A minibinder against a DUF2147 domain-containing protein from Weeksellaceae

The surface that the binder covered on this DUF2147 domain-containing protein from Weeksellaceae was mostly a face of beta strands. Exposed tyrosines, an isoleucine and a leucine lay among polar side chains, with lysines and glutamates around them. The binder, a helical protein of 71 residues, met this face with its first two helices and the loop between them. All structures and outcomes here were computed, and none came from measurement.

Target sequence: MKKFLWILILACNFAWAQMPDISNVWLNNSKPYIGTIGDRGQELKLKVNISEQNKKNDQEYFISGYSLVDENYAKFEGKVTITKYRDAKRKGVVFGEYELAEEAKGKHSGIFKGRFVYTFRWNKKTEKIEGQYIELIGDWKSYDGSLDFKTRLKNQ

Starting binder sequence: MSVFEMYREVDRIADLLPGKVSIDTLELYNDKLVKLYYAYRDAARAGDEAGKRRVLRELARLRAEIRRLVQ

Here is the predicted structure of the unmutated complex.
Amino acid sequence: MKKFLWILILACNFAWAQMPDISNVWLNNSKPYIGTIGDRGQELKLKVNISEQNKKNDQEYFISGYSLVDENYAKFEGKVTITKYRDAKRKGVVFGEYELAEEAKGKHSGIFKGRFVYTFRWNKKTEKIEGQYIELIGDWKSYDGSLDFKTRLKNQ
Amino acid sequence: MSVFEMYREVDRIADLLPGKVSIDTLELYNDKLVKLYYAYRDAARAGDEAGKRRVLRELARLRAEIRRLVQ
């Protein structure tokens, strides 16, 4: 089986204006993103359960999952949107935005919103992606507007 | 059942867990439910009706297991 032929087929599809479906990247190997919320560095976990490329906009991914701050569980639905990407030799860099709306359950529900960077390396010998790094930087704002906390998350 | 209806059913079952089990147990069972969602979606995309029915039987067993845990 010729793997160059597979790569060329994907490249031809890009030339016809469709980005590849990388929905599995956002799933983070079924592991939560871990980071902080607020100025005091409270631990934040964010688990993506569902990630699906939008058929009408191939730069957009619908995602759902949950967040944890200590024992406080909150479901969310939202999206990730790729805005820029660069490919340099065996490295890739993807930039974009996310907006994740929590299920409204009183005064402690809100929206995560911000920017992300995704970087990776391509290993020609194994034909696999290596060194995947994802960072999400933004804020969480309560629906009633009373709370506004900075957030920062990384893949494990 | 459609893939959207499967998503809703998985979501409904997952709602049984918060506040009733440890966070580690919640994470474990959430992962099991998510696996069944994708198994169903993949079967549906392949036109695999027997596969869809098999996943639904597994979901029913998992639902019963979760109900026992949260009681």

In the starting model, Y7, D11 and D15 of the binder's first helix faced the target's I50, E77 and K75, while P18 in the loop rested on target Y73. The second helix ran from I23 and L26, beside the target's L68 and Y66, to R41 and R45, which paired with target E52. Each mutant was made from the current lead, initially the starting design, and compared with it.

The first mutant, E27D in the binder's second helix, ranked lower. The glutamate had formed a salt bridge with the target's K45, whereas the aspartate made a hydrogen bond to target Y66. Aspartate keeps the charge but is one carbon shorter, so the loss of reach probably mattered. The starting design remained the lead.

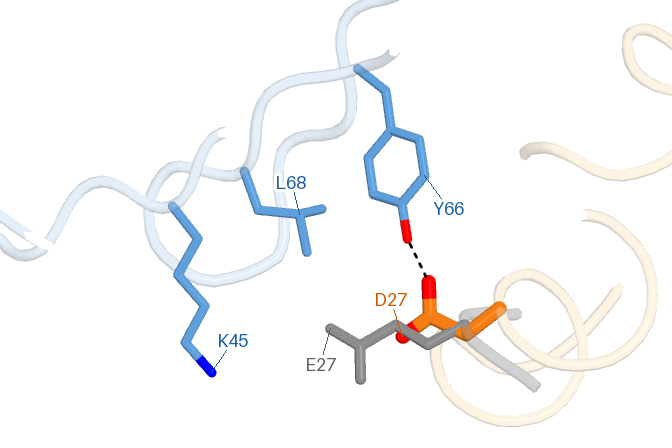
E27D beside target K45, Y66 and L68, with the old side chain in gray, the new one in orange and target residues in blue. In every panel, a dashed line is a polar contact in that particular model; the text follows the consensus of the predictions, so the two can differ.

Y38F, further along the same helix, ranked far worse. The tyrosine had packed against the target's I50 and hydrogen-bonded to the backbone of S51. Phenylalanine keeps the ring without the hydroxyl, which suggested a role for that bond, but the mutant could not be placed reliably on the target.

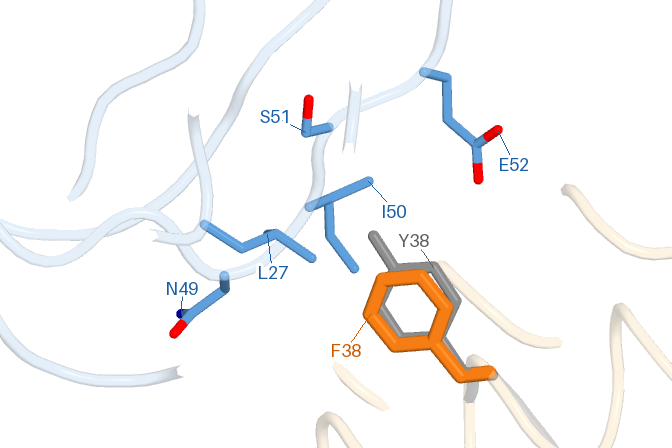
Y38F superimposed on the earlier design's pose, with target L27, N49, I50, S51 and E52.

With Y38Q, predicted affinity was much lower. Glutamine can form hydrogen bonds but has no ring to lay against the target's I50. The position of the binder was uncertain in this model, so the missing ring was only a plausible cause.

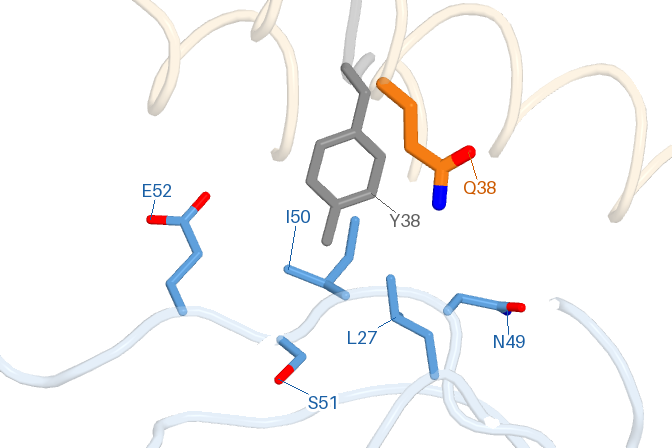
Y38Q near target L27, N49, I50, S51 and E52.

Y38R also ranked far lower. Arginine is long and can donate hydrogen bonds, but it is charged and flexible, perhaps a poor substitute for a rigid ring beside the target's I50. No dependable model of the complex emerged, and the lead kept its tyrosine.

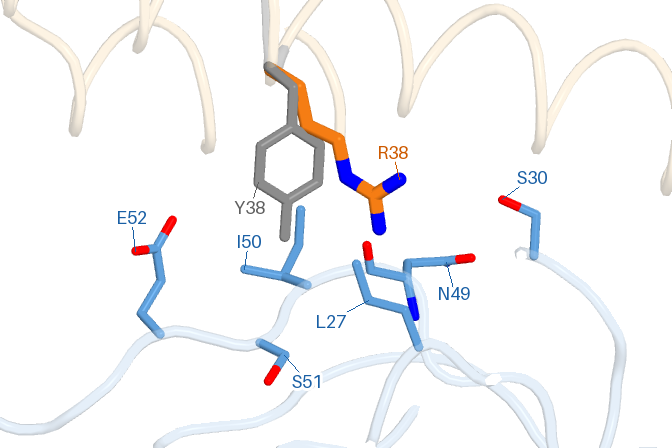
Y38R overlaid on the earlier design's pose, with target L27, S30, N49, I50, S51 and E52.

The next mutant combined Y7F and R8E in the first helix and ranked much worse. Y7 had packed on the target's I50 and hydrogen-bonded to E77, while R8 had no stable contact. The pair removed a hydroxyl and brought a negative charge near an acidic residue. Either could have hurt, and the unreliable model could not separate them.

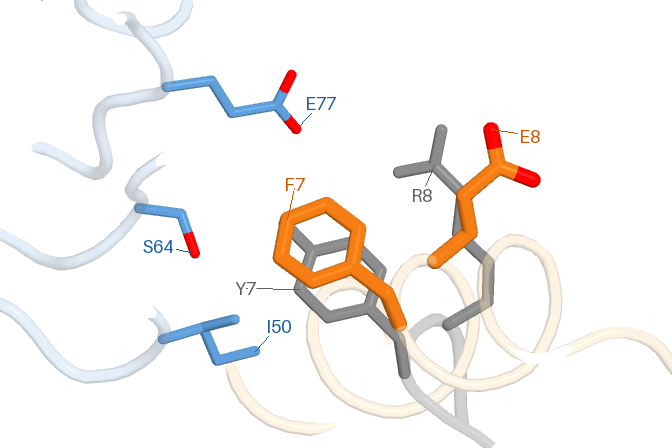
Y7F and R8E, shown with target I50, S64 and E77.

N30H, in the middle of the second helix, ranked higher. The asparagine had hydrogen-bonded to the target's N49 and packed on Y66. Histidine kept those interactions and also reached target Y73, packing against it and forming a hydrogen bond. A polar ring seemed well suited to a site bordered by tyrosines and an amide. Elsewhere, binder Y7 gained packing on target F62, and E27 lost its salt bridge to K45. This mutant became the current lead.

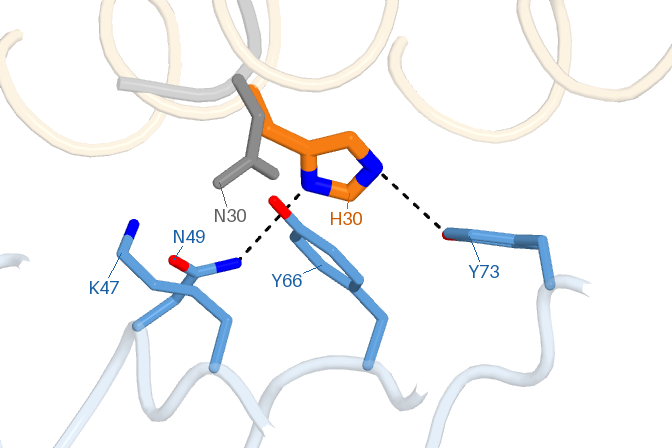
N30H among target K47, N49, Y66 and Y73.

Predicted affinity was higher with E27M. In the current lead, the glutamate only grazed the target's K45, Y66 and L68, whereas methionine settled against Y66 and L68. With the salt bridge already gone, a flexible nonpolar chain probably made better use of this patch than an unpaired charge. M27 was carried forward with H30.

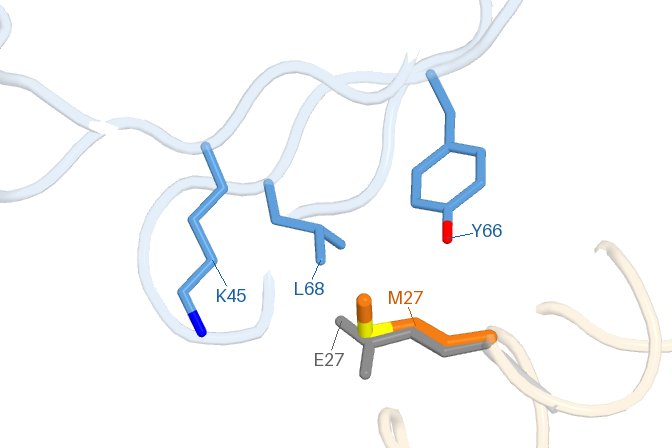
E27M next to target K45, Y66 and L68.

Y38F, now made in this background, ranked far worse. This time the contacts could be read: the phenylalanine still packed on the target's I50, but the hydrogen bond to the S51 backbone was gone. Binder R41 gained packing on target E52, and binder Y7 lost a hydrogen bond that it made to target S64 in the lead. Since only the hydroxyl had been removed, it likely helped to hold the binder in register.

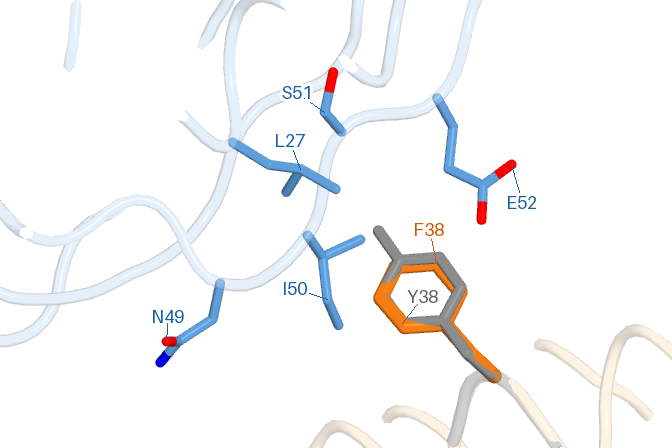
Y38F with target L27, N49, I50, S51 and E52 around it.

R45L, at the far end of the second helix, left predicted affinity essentially unchanged. The arginine had formed a salt bridge with the target's E52, and leucine made no lasting contact. Binder R41 also paired with E52, which may have made R45 dispensable. The current lead stayed as it was.

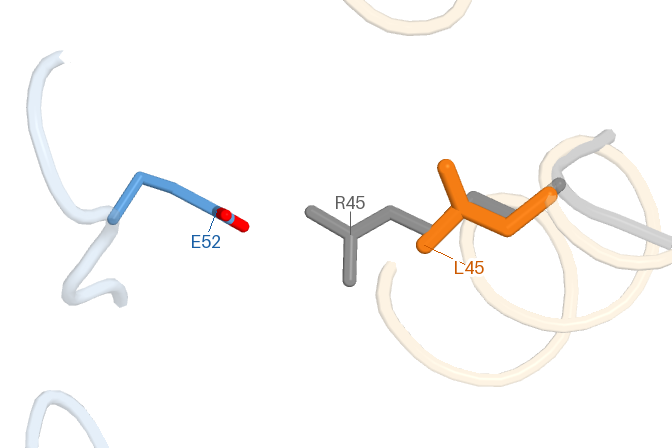
R45L and target E52.

Back in the first helix, R8M ranked lower. The arginine had only brushed the target's E77, and methionine had no consistent partner. Such slight contact explained little, although a positive charge can attract a nearby glutamate without touching it closely. R8 was retained.

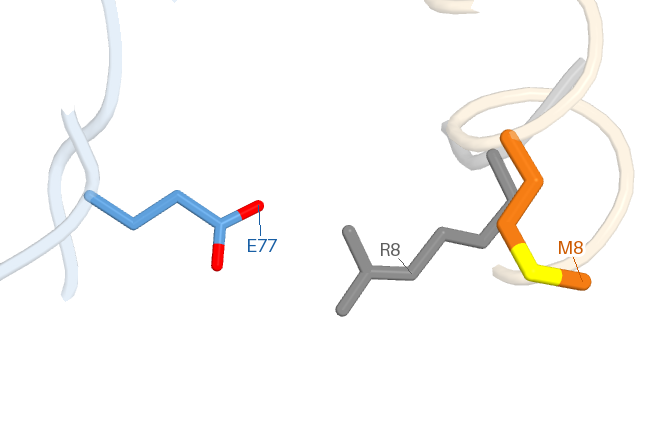
R8M and target E77.

For D31I, in the second helix, predicted affinity was lower. The aspartate's salt bridge with the target's K47 gave way to glancing contact between isoleucine and target S30 and K47. Binder Y38 picked up packing on target L27, but that apparently did not repay the lost charge pair, and D31 stayed.

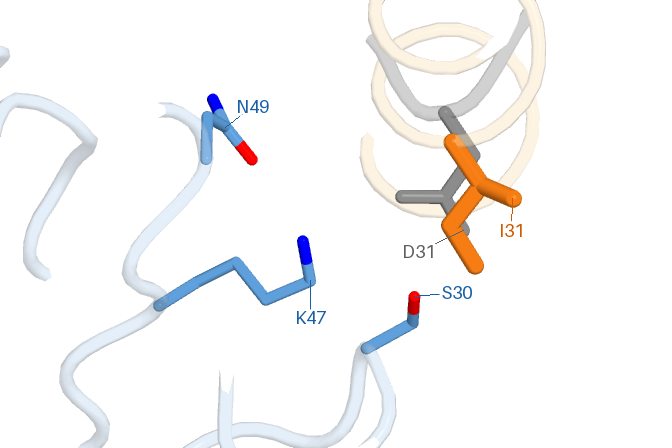
D31I beside target S30, K47 and N49.

Y7F together with H30N ranked far lower. F7 packed on the target's I50, F62 and S64 as the tyrosine had, but could not hydrogen-bond to S64 or E77. N30 kept its contacts with target N49 and Y66 and lost those with Y73. Binder D11 also came close to the like-charged target E77. Reversing an earlier gain probably accounted for part of the drop, but the share due to the Y7 hydroxyl was not isolated.

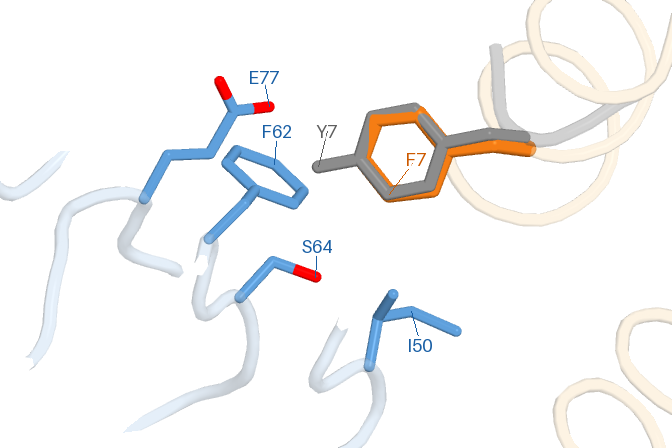
The Y7F change, with target I50, F62, S64 and E77.

A mutant carrying D11Q in the first helix and L69A in the third ranked better. D11 had formed a salt bridge with the target's K75; glutamine held the same lysine by hydrogen bonding, including a backbone interaction. A neutral amide may suit a position near the acidic target E77, particularly with binder D15 available to pair with K75. Residue 69 had no regular target contact as either leucine or alanine, but an indirect effect could not be excluded. Both changes entered the current lead.

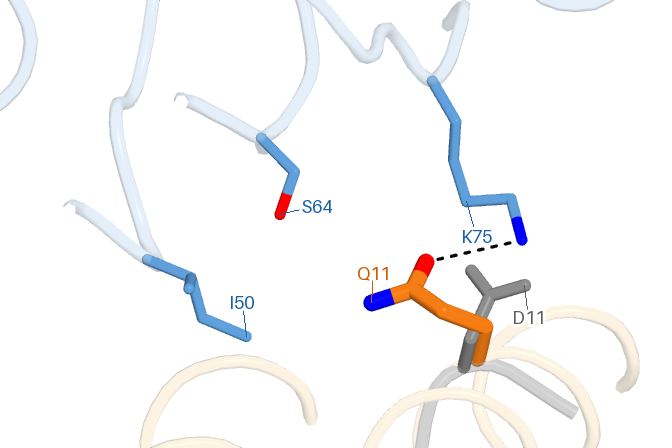
The D11Q change, with target I50, S64 and K75.

D31S with V34E, both in the second helix, ranked much worse. Serine gave up the salt bridge to the target's K47 and found no other partner. The new glutamate took over that lysine while still packing on target N49, as valine had, and binder Y38 gained contact with target L27. The contacts did not explain so large a drop. The charge pair may have been better placed at 31, or glutamate may have suited the valine's site poorly.

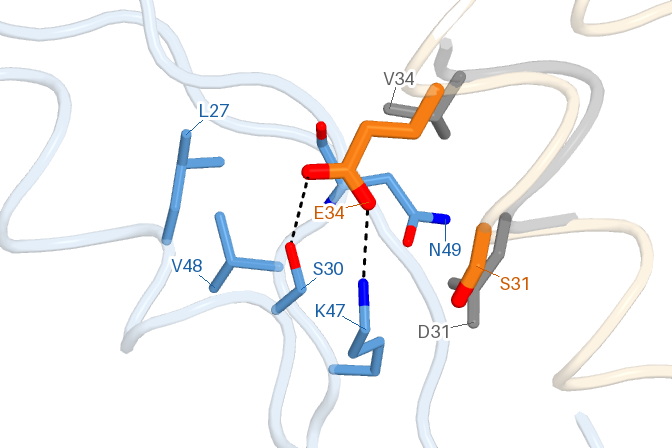
V34E and D31S near target L27, S30, K47, V48 and N49.

Y38K gave a far lower predicted affinity. Lysine made a hydrogen bond to the backbone of the target's N49, but lost the packing on I50 and the bond to the S51 backbone. Taken with phenylalanine, glutamine and arginine, this suggested that the site needed the ring and the hydroxyl together.

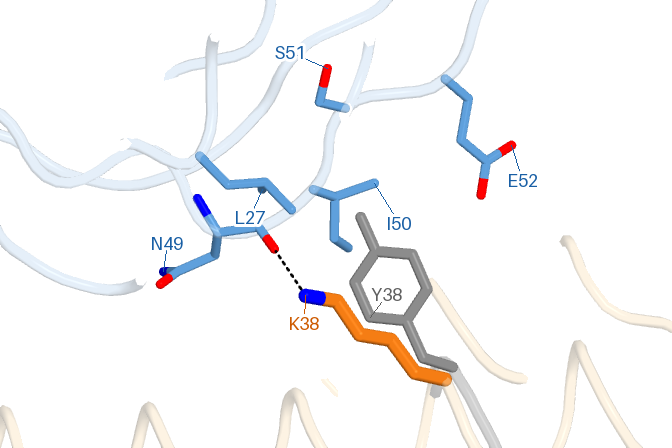
Y38K alongside target L27, N49, I50, S51 and E52.

The M27W mutant ranked far worse. Methionine had lain against the target's Y66 and L68, but tryptophan packed on P32 and K47 instead, and binder Q11 lost a hydrogen bond to target K75. The rigid indole was probably too bulky for methionine's place and may have shifted the binder. M27 remained in the lead.

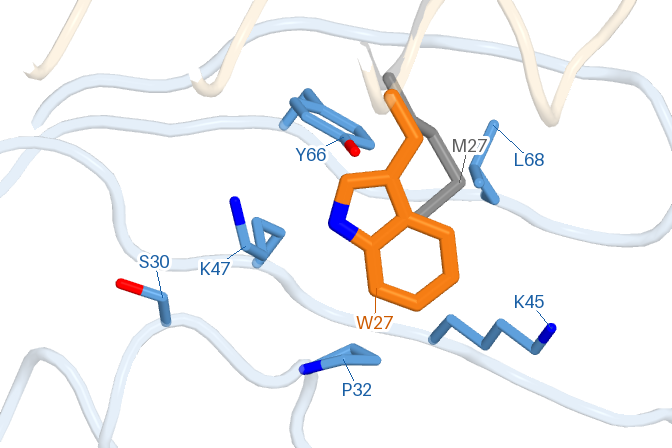
M27W among target S30, P32, K45, K47, Y66 and L68.

L26I and Y37R, made together in the second helix, ranked much lower. L26 had packed on the target's Y66 and Y73, while Y37 had packed on I50 and hydrogen-bonded to E52. Isoleucine branches closer to the backbone than leucine, and arginine trades an aromatic ring for a charge, so either might have disturbed the packing. The predicted placement was too uncertain to tell which.

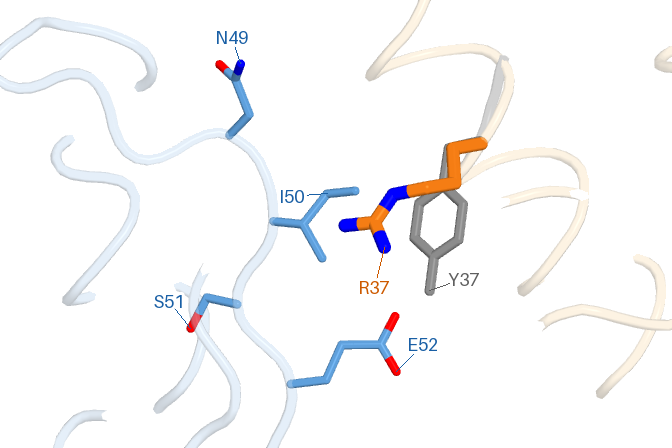
The Y37R change superimposed on the earlier design's pose, with target N49, I50, S51 and E52.

The best design overall carried D11Q, E27M, N30H and L69A. It ranked far better than the starting binder, and its interface was predicted with confidence.

Final binder sequence: MSVFEMYREVQRIADLLPGKVSIDTLMLYHDKLVKLYYAYRDAARAGDEAGKRRVLRELARLRAEIRRAVQ

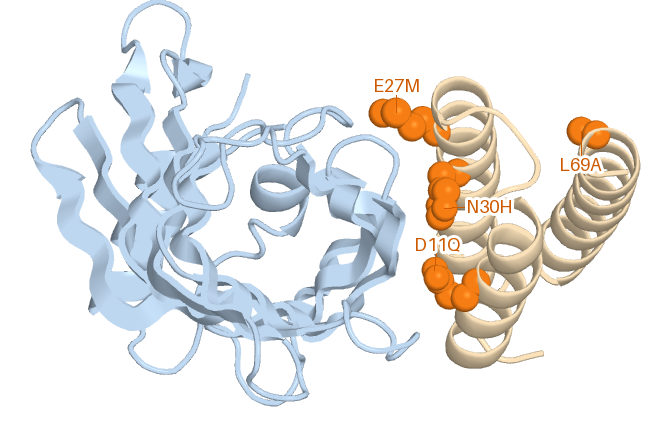
The whole final complex, with the target in pale blue, the binder in pale orange and the side chains that differ from the start as orange spheres.

For this target, the predictions favored side chains that pack and hydrogen-bond at once. Binder Y7, Y37 and Y38 gathered around the target's I50, with their hydroxyls directed to S64 and E77, to E52, and to the S51 backbone, respectively. The evidence was strongest for Y38, where every replacement ranked far lower; Y7 and Y37 were only changed alongside other residues. At the target's Y66, L68 and Y73, the models favored histidine at binder position 30 and a flexible nonpolar methionine at 27, flanked by P18, I23 and L26.

Around these contacts, the predictions favored aspartate at binder position 31 for the target's K47 and arginine at 8, which formed a salt bridge with target E77 in the final model. Glutamine at 11 appeared to suit target K75, although it was only tested with L69A. Binder R41 and R45 both met target E52, but R45 could be replaced at little predicted cost. The changes to avoid, on these predictions, were replacing Y38, placing a short acid or a bulky ring at 27, and removing the charge at 8 or 31.